Designing a minibinder for a bacterial PTS EIIA domain

How can a small helical protein hold a surface where oily and charged side chains lie side by side? This site, on a bacterial PTS EIIA type-2 domain-containing protein, mixes leucines, isoleucines and alanines with glutamates, arginines and serines. A binder must cover nonpolar groups without leaving polar ones stranded away from water. Every structure and binding outcome here is computed, not measured.

Target sequence: MDVKQLLPPDRVACNVGARSRKHLFEILSELLGNSDSAGMPPNEIFSGLAGRERLGSTGLNNGIAIPHGRASGLKQPCAAFAKLIEPIDYDAPDGKPVDLALAVLFPDGDESIGILALVAEVLSDPQLQSQLRECNNSSSLHEMLIVTASAWQERQP

Starting binder, 67 residues: SVKEHAYALSRFLEEVGDPSEDQVRRFVRDALARAEREGLRLEAVRFAFALVLSYHGHDPFAHLPYQ

Predicted starting complex, target first:
């Protein structure tokens, strides 16, 4: 999988003002849906993300969330990233509010597992987590995510 | 690798079809023990398992040990 296709620069946002988990999903759905490569309306993306979230929180440890869902109209997996100005309540397992969110939309298919594993390795990296939190612009966020993900792909042929 | 563990969990969930919570918990605990012996970062494996469980319609909190 080409990580630059998974997460193009127009789907990375810094200084995001989200009021709630629902508002964050609306923002992420707009990032995904308005991108050239997604080809889906934001409201259908939102339904996929919110539908999955009803089954339980997609929050992880340390202020990180990986909202995700399936969208049968997709031709390939797509992602969007948001760094929030202020963390929001998310019902994460460690009780911490979330300020870093990587949304992933999947078509049907088995390749989705490999992307989940890559995303997990990238976002669980404490050095990357610290670097993302110190960053103040979307171009630098995108570069850090891509460089880290590419490095993990080279280790995991 | 983390990828191999993610696929193994995915195959387990598909092959059993509708596994009990106890079956999933045992698989996950055994897999985490193996991942630790392999030298993998357990936080990465836990993140991957949370996403795979979610992908298959399971609640990650019900099945993953959090310390």
């Amino acid at each position: 999988m080409d990580v630059k296709q998974l997460l193009p620069p127009d789907r990375v946002a810094c200084n995001v003002g989200a009021r709630s988990r629902k508002h964050l999903f609306e923002i992420l759905s707009e990032l995904l849906g308005n991108s050239d490569s997604a080809g889906m309306p934001p409201n259908e993306i939102f339904s996929g993300l919110a539908g999955r979230e009803r089954l339980g929180s997609t929050g992880l440890n340390n202020g990180i969330a990986i909202p995700h869902g399936r969208a049968s109209g997709l031709k390939q997996p797509c992602a969007a990233f948001a760094k929030l100005i202020e963390p929001i309540d998310y019902d994460a397992p460690d009780g911490k509010p979330v300020d870093l969110a990587l949304a992933v939309l999947f078509p049907d298919g088995d390749e989705s597992i490999g992307i989940l594993a890559l995303v997990a390795e990238v976002l669980s990296d404490p050095q990357l987590q610290s670097q993302l939190r110190e960053c103040n612009n979307s171009s630098s966020l995108h570069e850090m995510l891509i460089v880290t993900a590419s490095a993990w792909q080279e280790r995991q042929p | 690798s983390v990828k191999e563990h993610a696929y193994a969990l995915s195959r387990f969930l598909e092959e059993v079809g509708d596994p009990s919570e106890d079956q999933v918990r045992r698989f996950v605990r055994d897999a985490l023990a193996r991942a630790e012996r392999e030298g993998l970062r357990l936080e990465a494996v836990r993140f991957a398992f949370a996403l795979v469980l979610s992908y298959h319609g399971h609640d990650p909190f019900a099945h993953l040990p959090y310390q």

All mutations are in the binder, and each design is made from and compared with the working design, the best so far.

How would p.Leu51Ile with p.Asp59Ser change engagement with the target? Leu51, in the third helix, rests on target Ile66 and Leu116, while Asp59, in the fourth, grazes target Leu55 and Gly56.

Predicted engagement strengthens, and this becomes the working design. Ile51 lies against target His68 and Leu116, and Ser59 makes no lasting contact. A reshaped side chain or the removal of a charge could be responsible, but the two cannot be separated here.

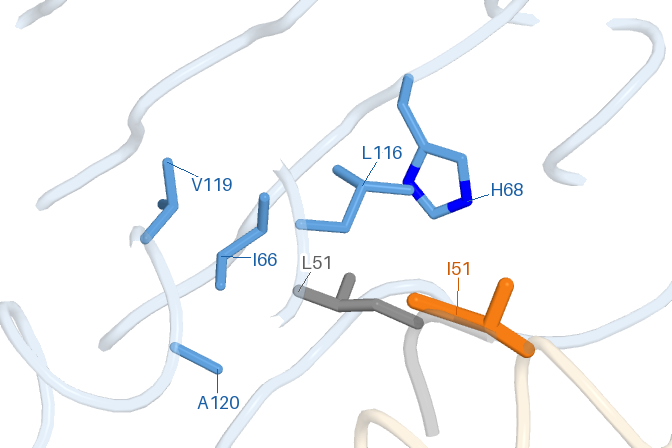
The p.Leu51Ile site near target Ile66, His68 and Leu116, with the old side chain gray, the new one orange and target residues blue. Only one of the repeated predictions is pictured each time, with dashes for its possible hydrogen bonds; the text counts only contacts that most of the models share.

Would p.Ala44Leu tighten or loosen the grip? Ala44, in the third helix, sits against target Ala120 and Glu121.

It loosens the modelled grip greatly. Leu44 adds target Leu60 to those partners, but binder Val2 loses target Glu121, and binder Phe47 loses target Thr58 and Gly59. The extra bulk probably props the surfaces apart.

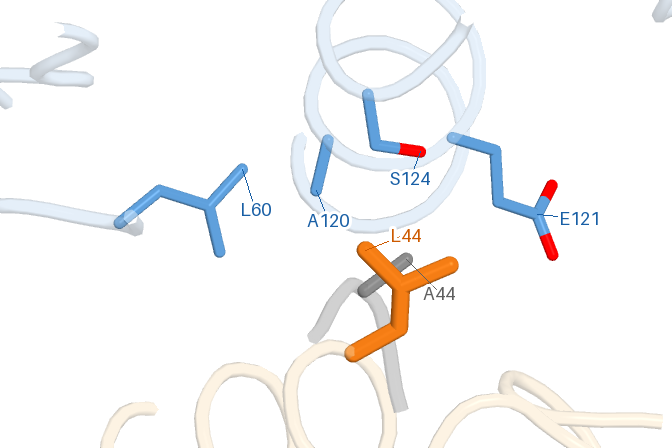
The p.Ala44Leu site with target Leu60, Ala120, Glu121 and Ser124.

What happens to binding if p.Ala6Phe and p.Ala44Pro are introduced? Ala6, in the first helix, only brushes target Ile113, and Ala44 meets target Ala120 and Glu121.

Predicted binding falls sharply, and the binder can no longer be placed reliably. Both mutations replace a methyl group with a ring, and proline also removes a backbone hydrogen-bond donor. Either might disturb the fit.

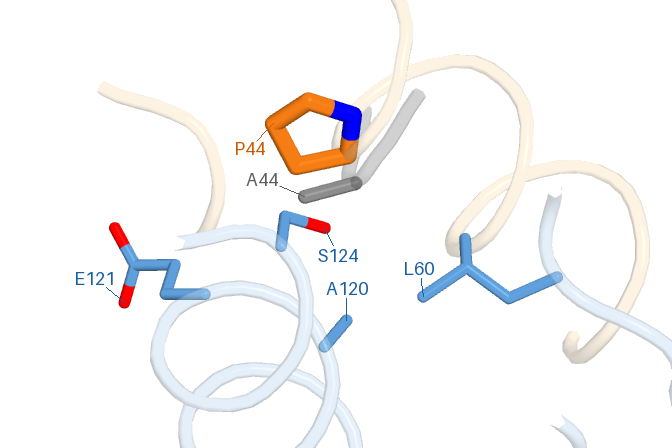
The p.Ala44Pro site with target Leu60, Ala120, Glu121 and Ser124.

How do p.Ala44His and p.Tyr55Leu affect the thermodynamic favourability of binding? Ala44 touches target Ala120 and Glu121, and Tyr55, further along the same helix, hydrogen-bonds to target Ser112.

Computed favourability goes far down, with no dependable bound arrangement. Histidine may crowd position 44, and leucine lacks tyrosine's hydrogen-bonding hydroxyl, so both are suspects.

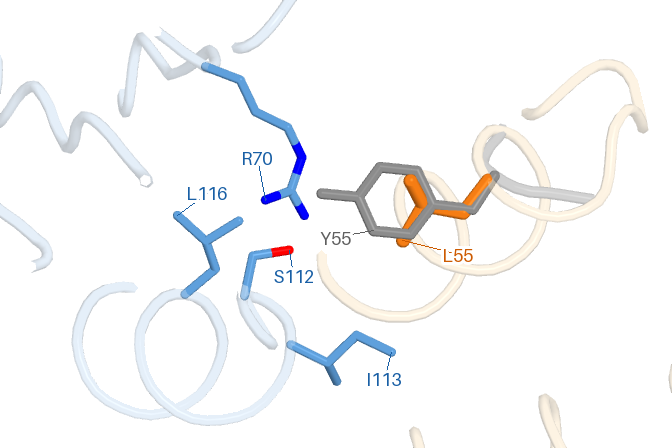
The p.Tyr55Leu variant laid onto the earlier design's pose, with target Arg70, Ser112, Ile113 and Leu116.

Would you keep or drop a design carrying p.Val2Thr and p.Ala6Gln? In the first helix, Val2 leans on target Ala117 and Glu121, and Ala6 skims target Ile113.

Drop it, since predicted binding suffers badly and the binder's position becomes uncertain. Both mutations put polar groups on a face that meets nonpolar target atoms, which may be costly, though neither is isolated.

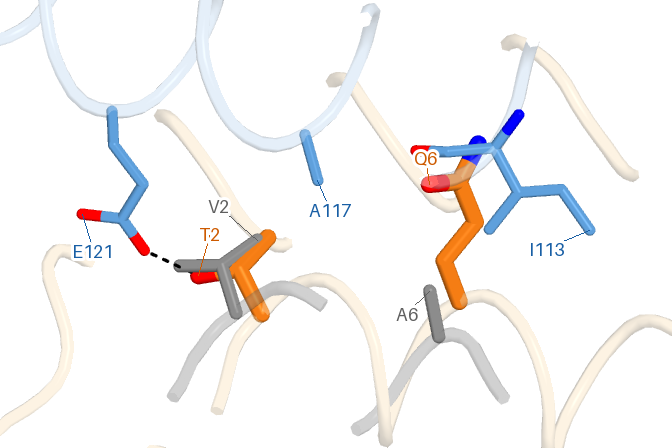
The p.Val2Thr and p.Ala6Gln sites with target Ile113, Ala117 and Glu121.

Is binding stronger or weaker with p.Lys3Glu and p.Phe47Asn? Lys3, in the first helix, touches target Gly114. Phe47, in the third, spreads across target Thr58, Gly59, Leu60, Ile66 and Ala120.

Much weaker, by prediction, and no trustworthy complex emerges. A small polar amide is probably a poor cover for this largely nonpolar patch, although the charge reversal at position 3 may contribute.

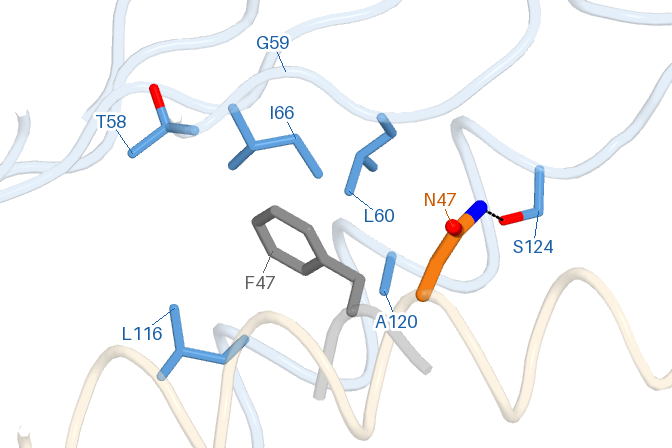
The p.Phe47Asn site with target Thr58, Gly59, Leu60, Ile66 and Ala120.

How would p.Leu40Lys alter engagement? Leu40, in the loop before the third helix, makes only glancing contact with target Glu121.

Modelled engagement weakens. Lys40 forms no steady link to the target, despite the opposite charge nearby. The contacts do not explain the loss, though leucine may help support the binder's own loop.

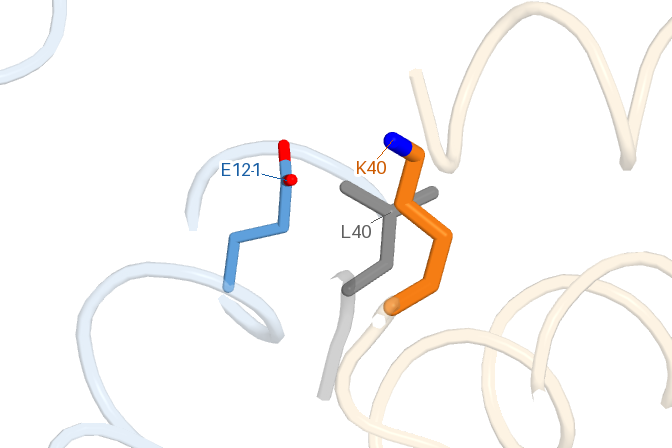
The p.Leu40Lys site with target Glu121.

Does p.Val2Lys tighten the grip or loosen it? Val2 lies against target Ala117 and Glu121.

The predicted grip loosens drastically, leaving no credible placement. This lone mutation shows that position 2 is sensitive. Together with the threonine design, it suggests that compact nonpolar packing matters more here than a possible salt bridge.

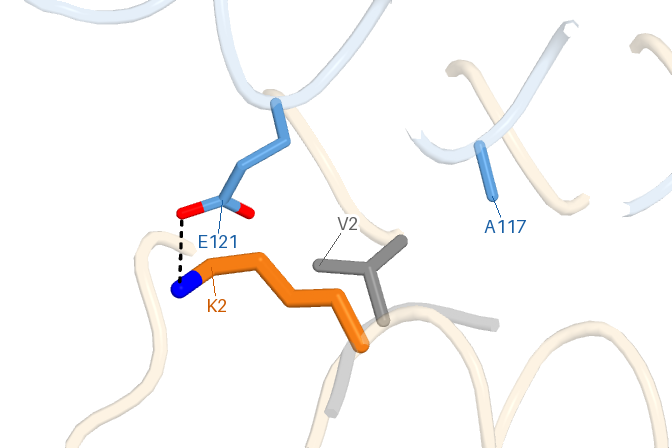
The p.Val2Lys site with target Ala117 and Glu121.

What happens to binding with p.Tyr7Met and the reversion p.Ile51Leu? Tyr7, in the first helix, contacts target Glu111 and Ile113, while Ile51 contacts target His68 and Leu116.

Binding is predicted to decrease. Met7 retains only target Ile113, Leu51 returns to target Ile66 and Leu116, and the binder shifts. Binder Lys3, Ser10 and Tyr55 gain contacts, but binder Ala44 loses target Ala120, and binder Phe47 loses target Thr58 and Gly59. Those losses may outweigh the gains, and either mutation could cause them.

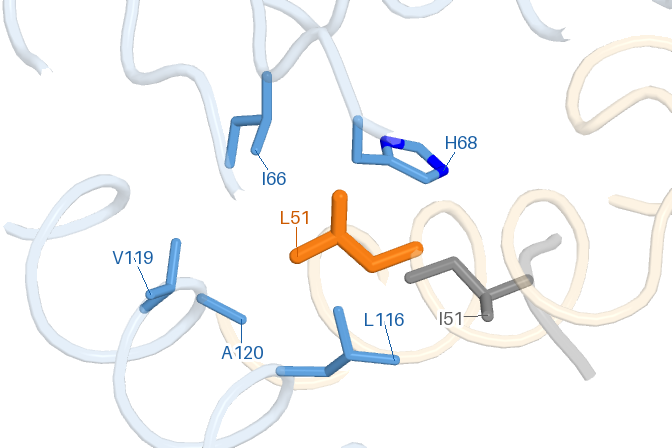
The p.Ile51Leu site with target Ile66, His68 and Leu116.

How does the favourability of binding respond to p.Phe47Trp with p.Ile51Leu? Phe47 covers target Thr58, Gly59, Leu60, Ile66 and Ala120, and Ile51, a turn away, meets target His68 and Leu116.

Computed favourability goes up, making this the working design. The binder settles differently, with Trp47 across target Leu60, Asn61, Ile64, Ala120, Leu123 and Ser124, and Leu51 on target Ile66, Leu116 and Ala120. Binder Tyr7 gains a hydrogen bond to the backbone of target Asp110, while binder Tyr55 loses its bond to target Ser112. The broad indole ring plausibly suits this patch, but the credit belongs to the pair.

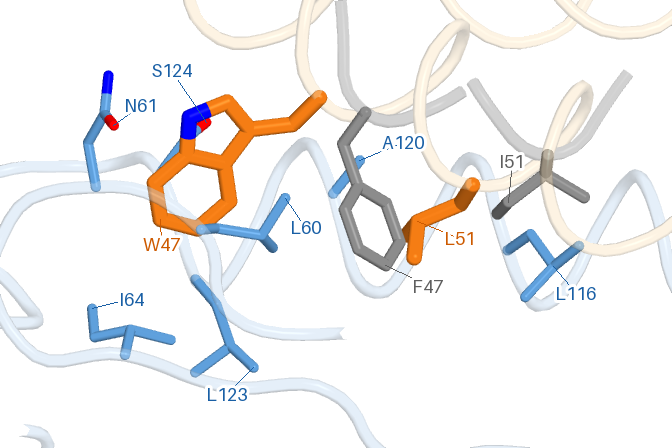
The p.Phe47Trp and p.Ile51Leu sites with target Leu60, Ile64, Leu116, Ala120 and Leu123.

Would you keep p.Tyr7His or drop it? Tyr7 now lies along target Asp110, Ile113 and Gly114, hydrogen-bonding to the backbone at Asp110 and Gly114.

Either would do, as predicted binding hardly moves, and the working design retains tyrosine. His7 touches only target Ile113, which suggests that those hydrogen bonds add little overall, perhaps because water can replace them.

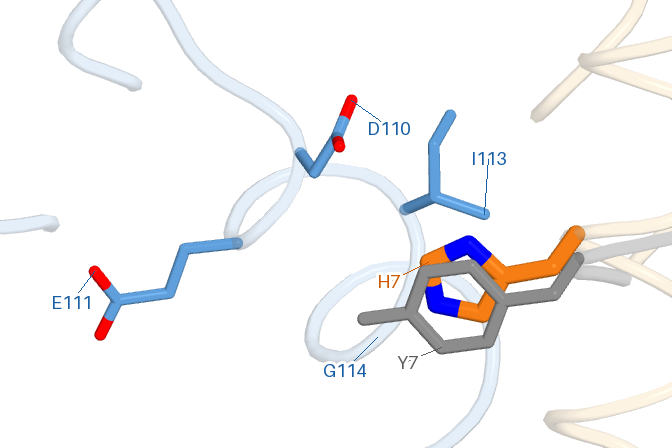
The p.Tyr7His site with target Asp110, Ile113 and Gly114.

Which word fits binding after p.Pro65Val, stronger or weaker? Pro65, in the fourth helix, has no regular contact with the target.

Stronger, according to the prediction, and the mutation joins the working design. Val65 also stays clear of the target. Elsewhere, binder Tyr55 regains its hydrogen bond to target Ser112, and binder Phe61 leaves target Leu60 and Pro93. The effect seems indirect, possibly because removing proline lets the backbone relax.

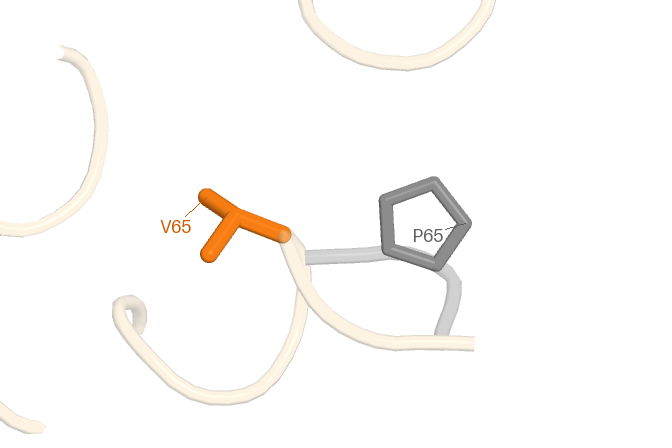
The p.Pro65Val site, with the old binder laid onto the new pose and no target residue close enough to draw.

How would p.Ala44Leu with p.Tyr66Phe change engagement? Ala44 now rests on target Glu121, and Tyr66, in the binder's tail, on target Asn61 and Pro93.

Predicted engagement weakens greatly. Leu44 reaches target Trp152 as well as Glu121, while Phe66 just grazes target Asn61. Binder Arg41 loses its hydrogen bonds to target Ser124 and the backbone of Glu121. Crowding at position 44 is a likely cause, given leucine's earlier result alone, but the missing hydroxyl may also matter.

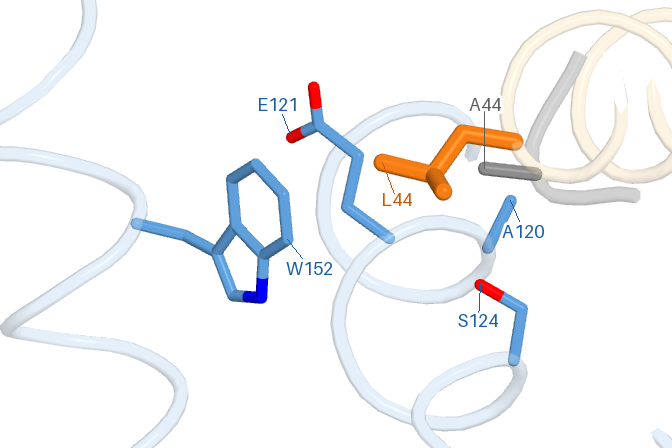
The p.Ala44Leu site with target Ala120, Glu121, Ser124 and Trp152.

Would p.Glu43Ile and p.Pro60Val tighten or loosen the grip? Glu43, in the third helix, hydrogen-bonds to target Asn61, and Pro60, in the fourth, brushes target Leu55.

Neither, as the modelled grip is about equal, so they are not carried forward. Ile43 leans on target Ser124, and Val60 makes no persistent contact. New packing may offset the lost hydrogen bond, or both positions may simply be tolerant.

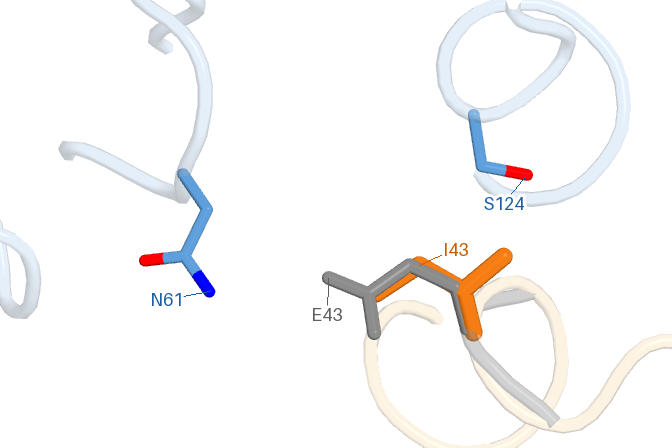
The p.Glu43Ile site with target Asn61 and Ser124.

What happens to binding when p.Ala44Glu accompanies p.Leu51Ile? Ala44 sits on target Glu121, and Leu51 on target Ile66, Leu116 and Ala120.

Predicted binding drops steeply. Glu44 touches target Trp152 and brings its negative charge close to target Glu121, and the hydrogen bonds from binder Arg41 disappear again. Ile51 keeps leucine's partners and adds target Leu60. Bulk and repulsion at position 44 therefore seem the likelier cause, though the pair leaves this unproven.

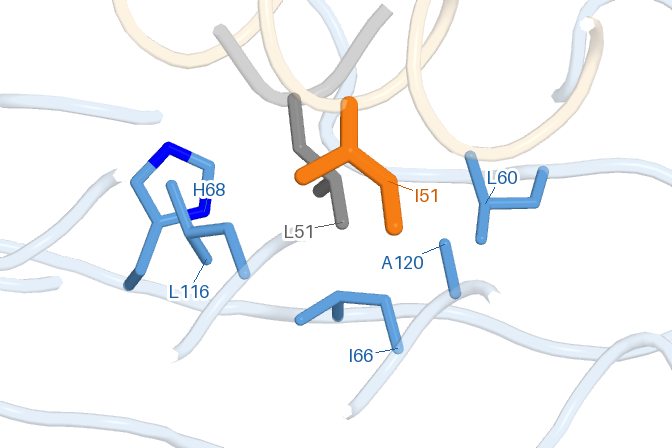
The p.Leu51Ile site with target Leu60, Ile66, Leu116 and Ala120.

How does p.Ser59Val affect the favourability of binding? Ser59 lightly touches target Leu55 and Gly56.

Computed favourability is essentially unaffected, and serine stays. Val59 nestles against target Arg52 and Leu55, and binder Tyr55 trades its bond to target Ser112 for backbone bonds at target Pro107 and Gly109. Binder Ser54 gains packing on target His68, while binder Val52 loses target Ile113. The gains and losses appear to cancel.

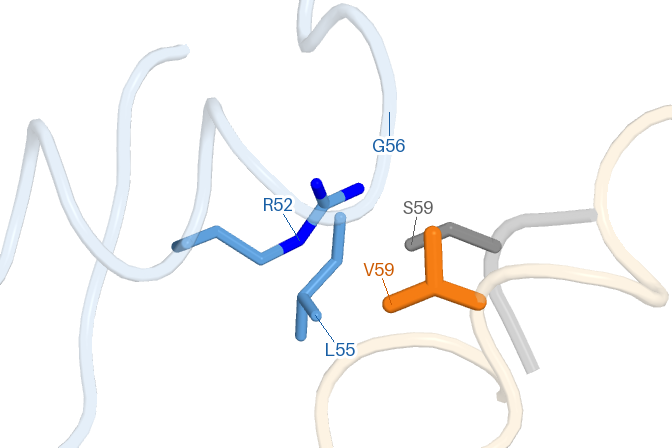
The p.Ser59Val site with target Arg52, Leu55 and Gly56.

Which design is best overall? It carries p.Phe47Trp, p.Asp59Ser and p.Pro65Val, with Leu51 restored. Its predicted binding is far better than the starting binder's, and its interface is modelled with confidence.

Final binder: SVKEHAYALSRFLEEVGDPSEDQVRRFVRDALARAEREGLRLEAVRWAFALVLSYHGHSPFAHLVYQ

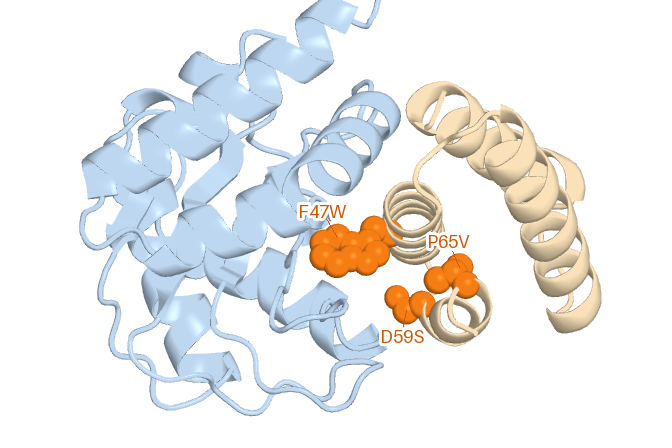
The whole final complex, with the target pale blue, the binder pale orange and side chains that differ from the start as orange spheres.

What does this target want from a binder? The predictions favor a nonpolar center on the third helix, with a broad aromatic at position 47 over target Leu60, Ile64, Ala120 and Leu123, and leucine at 51 against target Ile66 and Leu116. Binder Val2 and Ala44 supply compact nonpolar contacts beside target Glu121, while binder Tyr7, Ser10, Val52 and Tyr55 gather around target Ile113.

Polar groups line the edges. Binder Arg41 hydrogen-bonds to target Glu121 and Ser124, binder Ser54 to target Arg52 and His68, and binder Tyr55 to target Ser112, though none of these residues is tested alone. Away from the center, the predictions prefer valine to proline at binder position 65 and accept serine or valine at 59.

Above all, they discourage anything larger than alanine at binder position 44. They also disfavor lysine at 2 or 40 and, less certainly, a small polar residue at 47. Across these designs, an added contact is a poor guide to predicted binding unless the rest of the interface is considered with it.